Edits to a minibinder for the DUF971 family protein from Collimonas

The target is a DUF971 family protein from Collimonas; the sequence used may be one domain of it: MKQVDTLSYLRNSNLLEIIRLDGSCLQITGRKLRLACRCGDCCSDRQQDLPPVDAEPAFKVEAVEAVGSYGIRLFFEDGHNRGIYPWSYLEQIGDMDIERRLPI
The starting design, an 88-residue minibinder, serves as the first working design: QIRIPGGGYKSVEDAKKFLSELIKEILKVLKKNPKKPIFYFYEYLMIFGYILIDLKLDDEKKKAELKKYNEKQLKKAFPKEYKEYLSQ

The predicted pose of the binder on its target:
Amino acid sequence: MKQVDTLSYLRNSNLLEIIRLDGSCLQITGRKLRLACRCGDCCSDRQQDLPPVDAEPAFKVEAVEAVGSYGIRLFFEDGHNRGIYPWSYLEQIGDMDIERRLPI
Amino acid sequence: QIRIPGGGYKSVEDAKKFLSELIKEILKVLKKNPKKPIFYFYEYLMIFGYILIDLKLDDEKKKAELKKYNEKQLKKAFPKEYKEYLSQ
Repeated sequence: MKQVDTLSYLRNSNLLEIIRLDGSCLQITGRKLRLACRCGDCCSDRQQDLPPVDAEPAFKVEAVEAVGSYGIRLFFEDGHNRGIYPWSYLEQIGDMDIERRLPI
Repeated sequence: QIRIPGGGYKSVEDAKKFLSELIKEILKVLKKNPKKPIFYFYEYLMIFGYILIDLKLDDEKKKAELKKYNEKQLKKAFPKEYKEYLSQ
């Protein structure tokens, strides 16, 4: 089982970089992360077919915070900070084609 | 940069504490912004499901214990949504 070793946010590139214990690397854009947010507010918006947030600050990650040993919370520049991303969900996001429909 | 501790936080006791704090946080959000509670129920379920996947499956007793704890939390915090979920 691949386990996360370190996680860095690359502000200039707007990329979340995850380095695994085996040395492999996953990079996820801030846009992909925002579109994949599964907090209750974002899920509600998607079910009502409300458009995605259309302002650039909504897609730029401002801060990352560890949530116990289970994942991270992301803080976006538009003030959105409700999303918690478990480690296995981050792996799933890394494999997603954003042009395809998200599961929820 | 955040370094991730291996294994030490994946006990059933740590998971129960985290889930208890998580559901309290989610309920606070719901009280301030009364969108449909079902979406916050699903938010909690999603996080619980991934925690269960990330725990080692080397002790079915511990896995069942966490599932029972989760059921108690849901019955208390989201009684309507939990009952509806079971009926599906």
Nobody has measured binding here; the structures and the effects described all come from a structure prediction model.

Candidate 1. Can you tell me whether F39W/E43Q improves or worsens binding to the target?

Result: Worsens it, by a large margin in the prediction, so the working design stays as it is. Both positions are on the binder's helix 2. W39 keeps the contacts F39 had, with the target's G40, C43, S44 and Q47. E43 forms a salt bridge with the target's R82 and hydrogen-bonds to the backbone of G40. Q43 keeps that hydrogen bond and adds one to the backbone of R82, but the salt bridge goes, as does one between the binder's K35 and the target's D45. A likely reason is that glutamine, being uncharged, cannot replace glutamate's attraction to arginine.

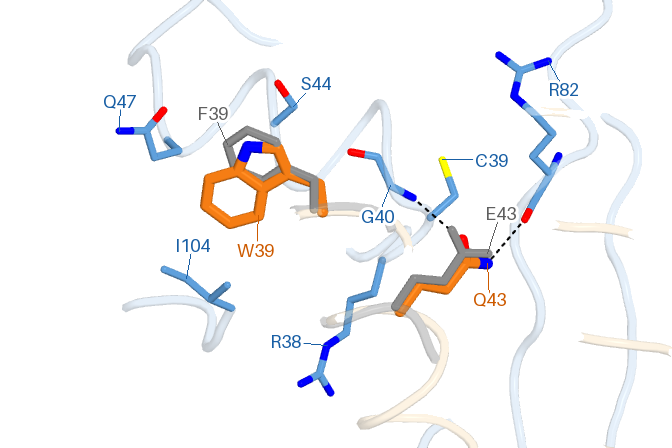
Close-up of F39W/E43Q, with the old side chains in gray, the new ones in orange and target residues including C39, G40, S44, Q47 and R82 in blue. Dashes in these pictures mark polar contacts in a single prediction; only those that persist from model to model count as bonds in the text.

Candidate 2. Is D14M/F39H a gain-of-affinity substitution?

Result: No, predicted affinity is about unchanged, and the edits are not carried forward. Position 14, on helix 1, only grazes the target's Y70, with aspartate or methionine alike. On helix 2, H39 rests against the same four target residues as F39 and adds a hydrogen bond to Q47. The salt bridge between the binder's K35 and the target's D45 disappears. The polar contact gained and the charged one lost may roughly cancel.

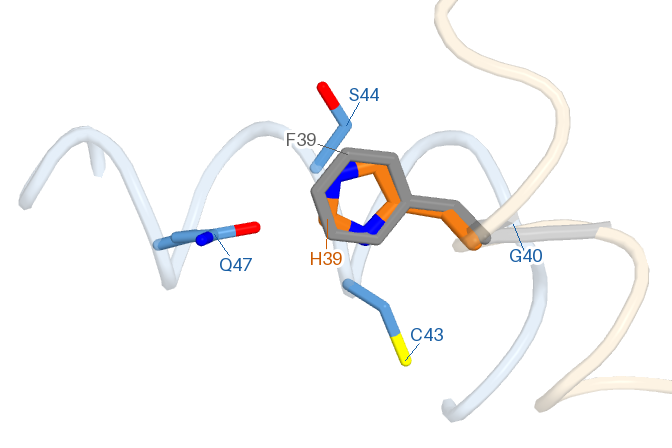
Close-up of F39H, with the target's G40, C43, S44 and Q47.

Candidate 3. With respect to the target, does the P5K/G6A/M46F variant of the binder bind more tightly than the working design?

Result: Yes, it is predicted to bind more tightly, and it becomes the working design. P5, on the binder's first strand, and G6, in the loop after it, have no lasting contact with the target. K5 forms a salt bridge with the target's D5, while A6 touches V4, D5 and W87 and pairs backbone to backbone with D5. On helix 2, M46 lies against R38; F46 also reaches P86 and Y89. The binder's I2 gains a backbone pairing with the target's Y9. The new contacts suit the gain, lysine being opposite in charge to aspartate, but nothing separates the three edits.

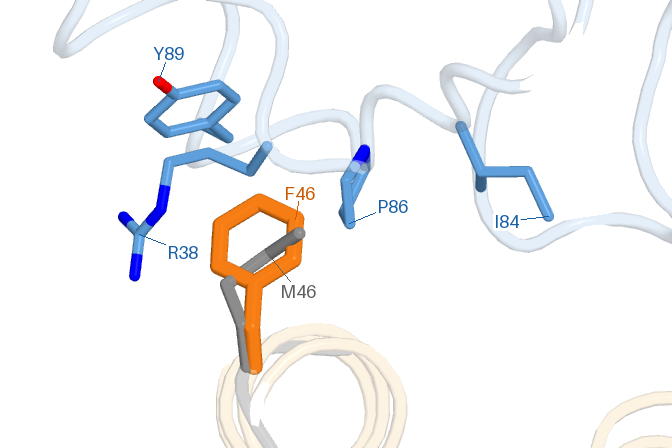
Close-up of M46F, with the target's R38, I84, P86 and Y89.

Candidate 4. Does G8T/V29E/D54E leave the binding affinity of the binder intact?

Result: Yes, affinity is predicted to be about the same, and the working design is kept. In the loop after strand 1, T8 only brushes the target's S69, where G8 has no steady contact. On helix 1, E29 still lies against R82 and adds a salt bridge to it. At the end of helix 2, E54 keeps D54's hydrogen bonds to S88 and its backbone but loses the one to the backbone of W87. The binder's Y40 also loses its packing against D41. The extra charge pair may add little because E43 already pairs with the same arginine.

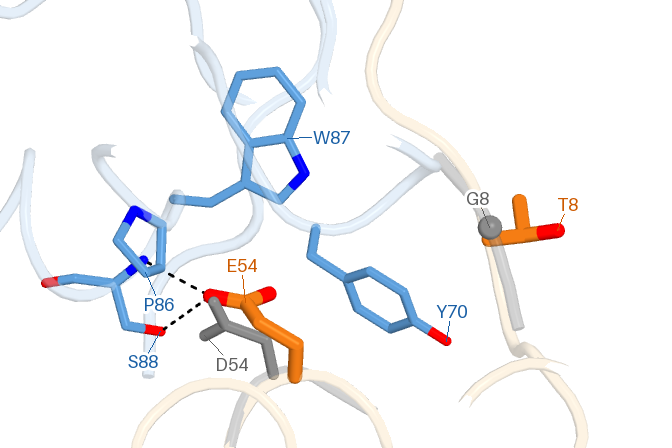
Close-up of G8T and D54E, with the target's Y70, P86, W87 and S88.

Candidate 5. We would like to know, if possible, whether the I2E/A6P/F39G variant should be considered a downgrade from the working design.

Result: No, the prediction makes it essentially a lateral move, and it is not adopted. On strand 1, E2 keeps the backbone pairing with the target's Y9 and adds a salt bridge to R11. P6 still touches V4 and W87 but loses both its packing and its backbone pairing with D5. On helix 2, G39 leaves only faint contact where the phenylalanine sat. Nearby, the binder's N33 and K35 lose their polar contacts with D41 and D45, while E25 gains a salt bridge with R82. New charge pairs may be making up for the losses.

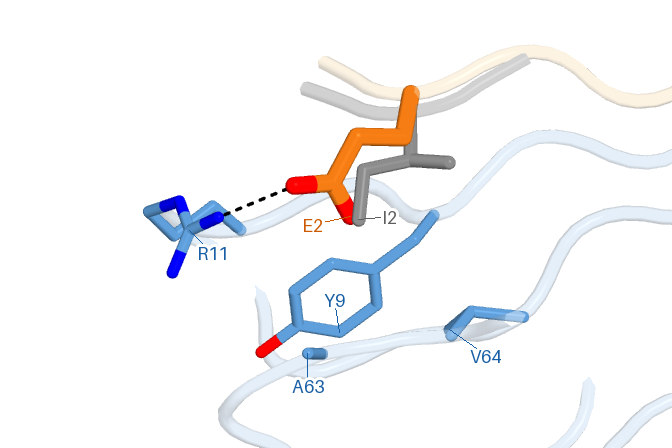
Close-up of I2E, with the target's Y9, R11, A63 and V64.

Candidate 6. Can you tell me whether Q1N/G7A improves or worsens binding to the target?

Result: Neither; it looks neutral in the prediction, and the working design does not change. At the binder's first residue, Q1 merely skims the target's Y9, whereas N1 settles against L10 and hydrogen-bonds to the backbone of R11. In the loop, G7 lightly meets S69 and W87, and A7 makes firmer contact with S69. On paper both edits add contacts, and nothing in those contacts explains why no gain follows.

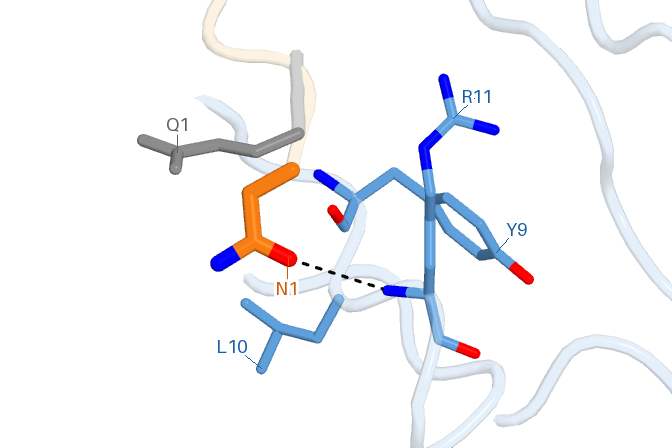
Close-up of Q1N, with the target's Y9, L10 and R11.

Candidate 7. Is F39L/E43D a gain-of-affinity substitution?

Result: No, it sharply reduces predicted affinity, and it is dropped. L39 touches only the target's S44, having lost G40, C43 and Q47. D43 still lies against C39 but loses both the salt bridge with R82 and the hydrogen bond to the backbone of G40. The binder's N33, K35 and Y40 also lose contacts with D41 and D45. Aspartate has glutamate's charge on a shorter side chain, which may be too short here. The two edits are not separated, although F39G, which strips away more of the side chain, appeared in a neutral set.

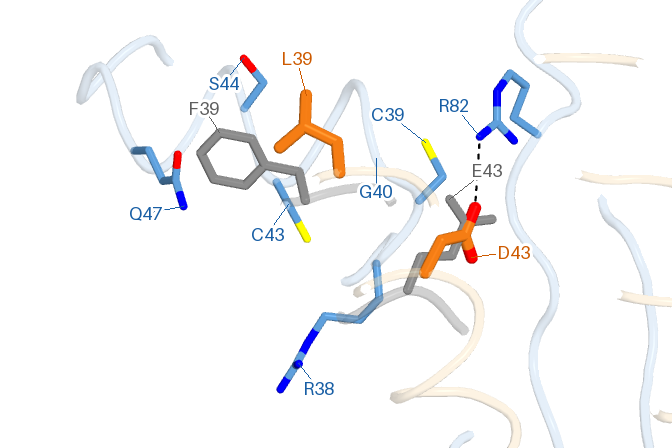
Close-up of F39L/E43D, with target residues including C39, G40, C43, S44, Q47 and R82.

Candidate 8. With respect to the target, does the N33R/E43A variant of the binder bind more tightly than the working design?

Result: No; binding is predicted to be weaker, and the working design stands. In the loop before helix 2, N33 hydrogen-bonds to the target's D41. R33 forms a salt bridge with D41 instead, but it also sits close to R82, which carries the same charge. A43 keeps only the contact with C39, losing the salt bridge with R82 and the hydrogen bond to the backbone of G40. Alanine is small and uncharged, so it can offer neither. Which edit costs more cannot be told.

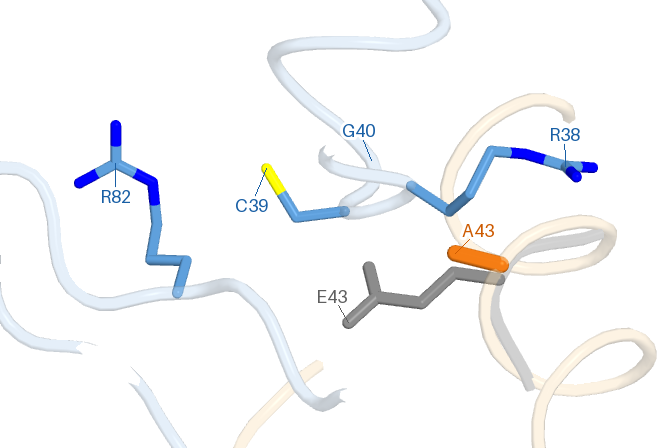
Close-up of E43A, with the target's R38, C39, G40 and R82.

Candidate 9. Does F18K/L55Y leave the binding affinity of the binder intact?

Result: No, affinity is predicted to drop, and the edits are left behind. On helix 1, F18 lies against the target's V67 and Y70; K18 keeps Y70 but loses V67. Y55, just after helix 2, touches Y70 as L55 did. The binder's I47 gains contact with Y70 and P86, while A15 loses a backbone hydrogen bond to Y70 and N33 loses its hydrogen bond to D41. A charged lysine probably suits greasy V67 less well than phenylalanine does, though the pair was tried only together.

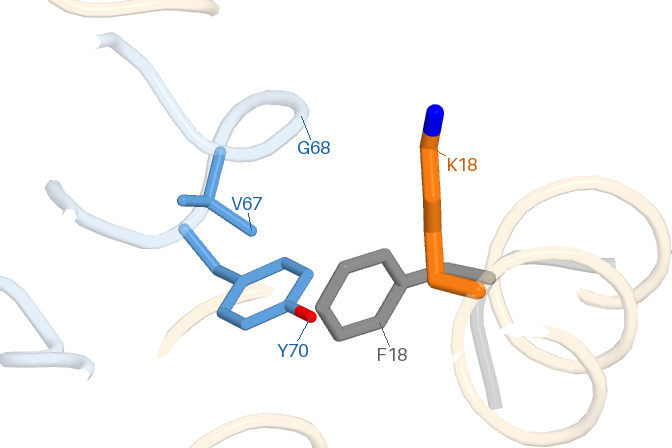
Close-up of F18K, with the target's V67, G68 and Y70.

Candidate 10. We would like to know, if possible, whether the G8Y/I47Y variant should be considered a downgrade from the working design.

Result: No, it is a predicted upgrade, and it becomes the working design. G8, in the loop, has no steady contact; Y8 lies against the target's Q3 and W87 and hydrogen-bonds to the backbone of V4. On helix 2, I47 packs against I84. Y47 keeps that contact, adds Y70 and hydrogen-bonds to the backbone of I84. The neighboring binder residues G7 and Y9 gain hydrogen bonds to W87 and to the backbone of S69, while A15 loses its own to Y70. Tyrosine can both pack and hydrogen-bond, which may suit both places, but the edits share the credit.

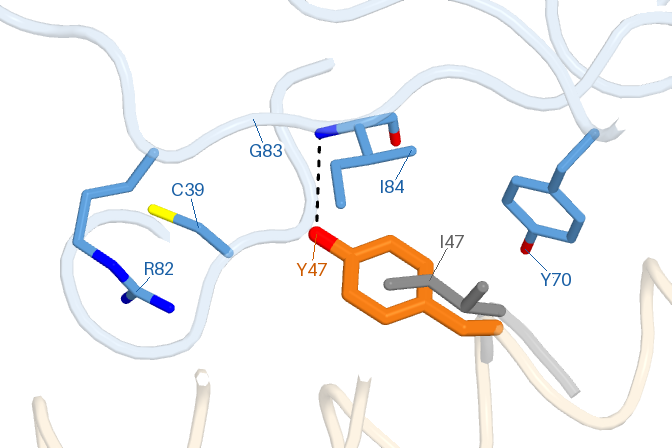
Close-up of I47Y, with the target's C39, Y70, R82, G83 and I84.

Candidate 11. Can you tell me whether Q1N/I51L improves or worsens binding to the target?

Result: Improves it, according to the prediction, and this is now the working design. The contacts do not show why. Q1 packs against the target's L10, while N1 only lightly meets Y9, L10 and R11. On helix 2, L51 rests on Y70 just as I51 did. Elsewhere, the binder's F18 loses V67, F46 loses P86 and Y50 loses its packing on Q92. Q1N was also in a neutral set earlier, on a different background, so I51L may matter more, but that is only a hint.

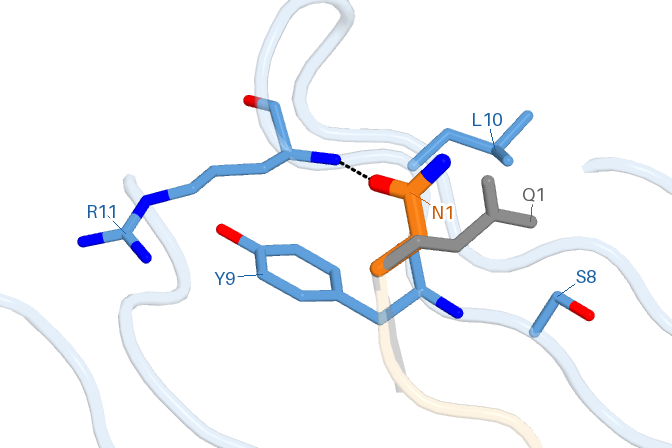
Close-up of Q1N, with the target's S8, Y9, L10 and R11.

Candidate 12. Is R3T/Y50I a gain-of-affinity substitution?

Result: No, predicted affinity is about unchanged, and the working design is retained. On strand 1, R3 makes slight contact with the target's L7 and S8, and T3 hydrogen-bonds to S8. On helix 2, Y50 packs against P86, S88 and Y89 and hydrogen-bonds to Q92; I50 keeps only P86. Isoleucine has no polar group to replace tyrosine's hydroxyl, yet the prediction shows no clear penalty. The new bond at position 3 may compensate.

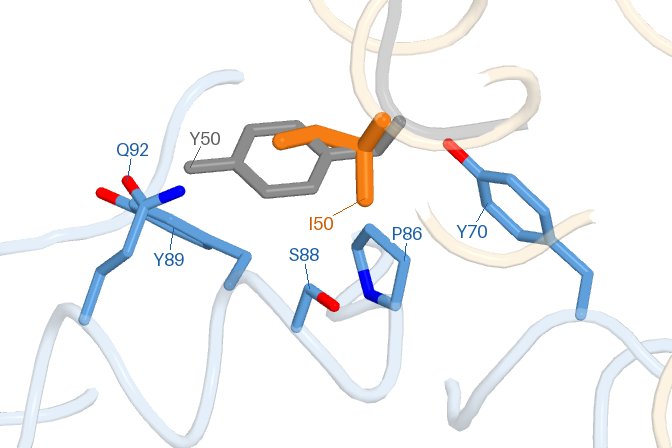
Close-up of Y50I, with the target's Y70, P86, S88, Y89 and Q92.

Candidate 13. With respect to the target, does the G7A/V29I variant of the binder bind more tightly than the working design?

Result: No, binding is predicted to be essentially unchanged, and neither edit is kept. A7 preserves the loop's backbone hydrogen bond to the target's W87 and adds contact with S69. On helix 1, I29 lies against R82 as V29 did. The binder's E43 loses its packing on G40. These are small changes between similar nonpolar residues, which fits a flat result.

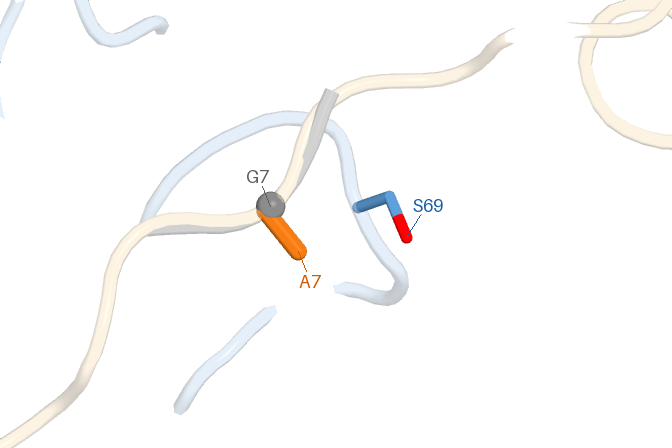
Close-up of G7A, with the target's S69.

Candidate 14. Does E25V/E43F leave the binding affinity of the binder intact?

Result: No, affinity is predicted to drop a great deal, and the working design remains. The model finds no dependable placement for this variant, so its new contacts cannot be read. What is at stake is clear from the working design: E25, on helix 1, forms a salt bridge with the target's R73, and E43 forms one with R82 as well as a hydrogen bond to the backbone of G40. Valine and phenylalanine are uncharged and can form neither salt bridge, a probable reason for the fall.

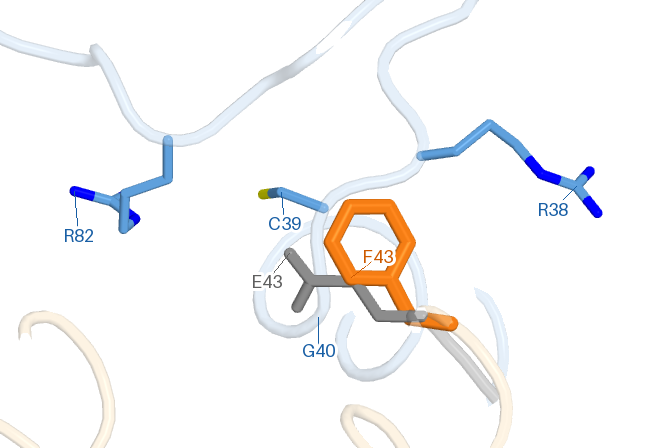
Close-up of E43F, with the target's R38, C39, G40 and R82.

Candidate 15. We would like to know, if possible, whether the K5Y/G7T/V29Y variant should be considered a downgrade from the working design.

Result: Yes, a predicted downgrade, and a large one, so it goes no further. Again the modelled complex is too uncertain for its contacts to be trusted. In the working design, K5 forms a salt bridge with the target's D5, G7 hydrogen-bonds through its backbone to W87, and V29 lies against R82. Tyrosine at position 5 gives up the positive charge facing D5, which may contribute. The share of each edit is unknown.

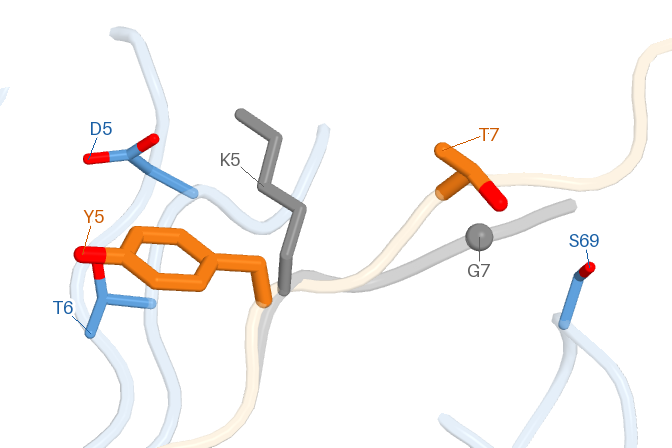
Close-up of K5Y and G7T, with the target's D5, T6 and S69.

Candidate 16. Can you tell me whether G7H/E43D/Y50I improves or worsens binding to the target?

Result: Worsens it, again by a large predicted margin, and the working design is unchanged. Here too the model gives no trustworthy arrangement to inspect. The residues replaced are G7, with its backbone hydrogen bond to the target's W87; E43, with its salt bridge to R82; and Y50, which packs against P86, S88 and Y89. Y50I was in a neutral set before, while E43D was in another that fell steeply, so suspicion leans toward E43D or the untested G7H.

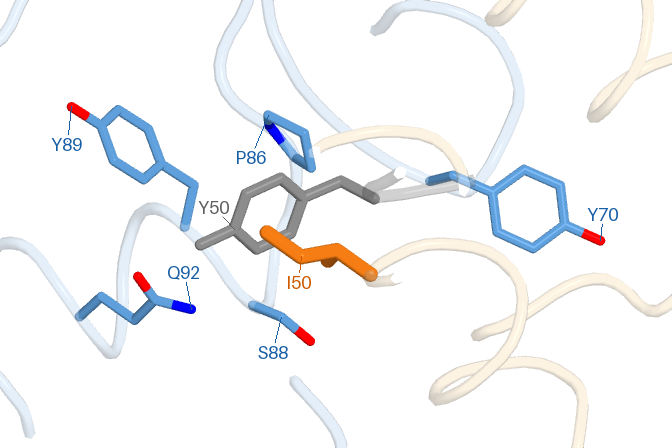
Close-up of Y50I, with the target's Y70, P86, S88, Y89 and Q92.

The best design overall is the one reached with Q1N/I51L, which also carries P5K/G6A/M46F and G8Y/I47Y. It is predicted to be far better than the starting design: NIRIKAGYYKSVEDAKKFLSELIKEILKVLKKNPKKPIFYFYEYLFYFGYLLIDLKLDDEKKKAELKKYNEKQLKKAFPKEYKEYLSQ

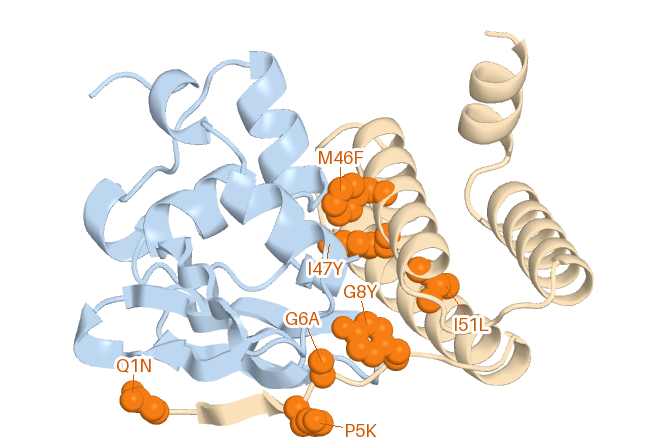
The whole final complex, with the target in pale blue, the binder in pale orange and the side chains that differ from the start shown as orange spheres.

What does this target want from a binder? The predictions speak most consistently about position 43, on helix 2. It favors glutamate, which is long enough and negatively charged to meet the target's R82 and also bonds to the backbone of G40. Glutamine, aspartate, alanine and phenylalanine all came with weaker predicted binding, though always alongside other edits. Position 39, next to it, looks more forgiving: histidine and even glycine appeared in neutral sets.

Farther along helix 2, the predictions favor aromatic side chains at 46 and 47, where F46 meets R38 and Y89 and Y47 meets Y70 and I84. L51 also rests on Y70. Y50 makes many contacts, but isoleucine was tolerated there once. On helix 1, a nonpolar aromatic at 18 seems a better choice than lysine, and E25 is worth keeping opposite R73. Position 29 accepts valine, isoleucine or glutamate.

At the binder's first strand and the loop after it, the predictions favor a positive charge at 5, facing the target's D5, and a tyrosine at 8, against Q3 and W87. Position 7 tolerates alanine; threonine and histidine appeared only in sets that fell sharply, so larger residues there remain doubtful.

The main things to avoid are losing the negative charge or the length at 43 and, more tentatively, bringing a positive charge near R82. Added contacts alone are a poor guide, since several candidates gained them without any predicted benefit.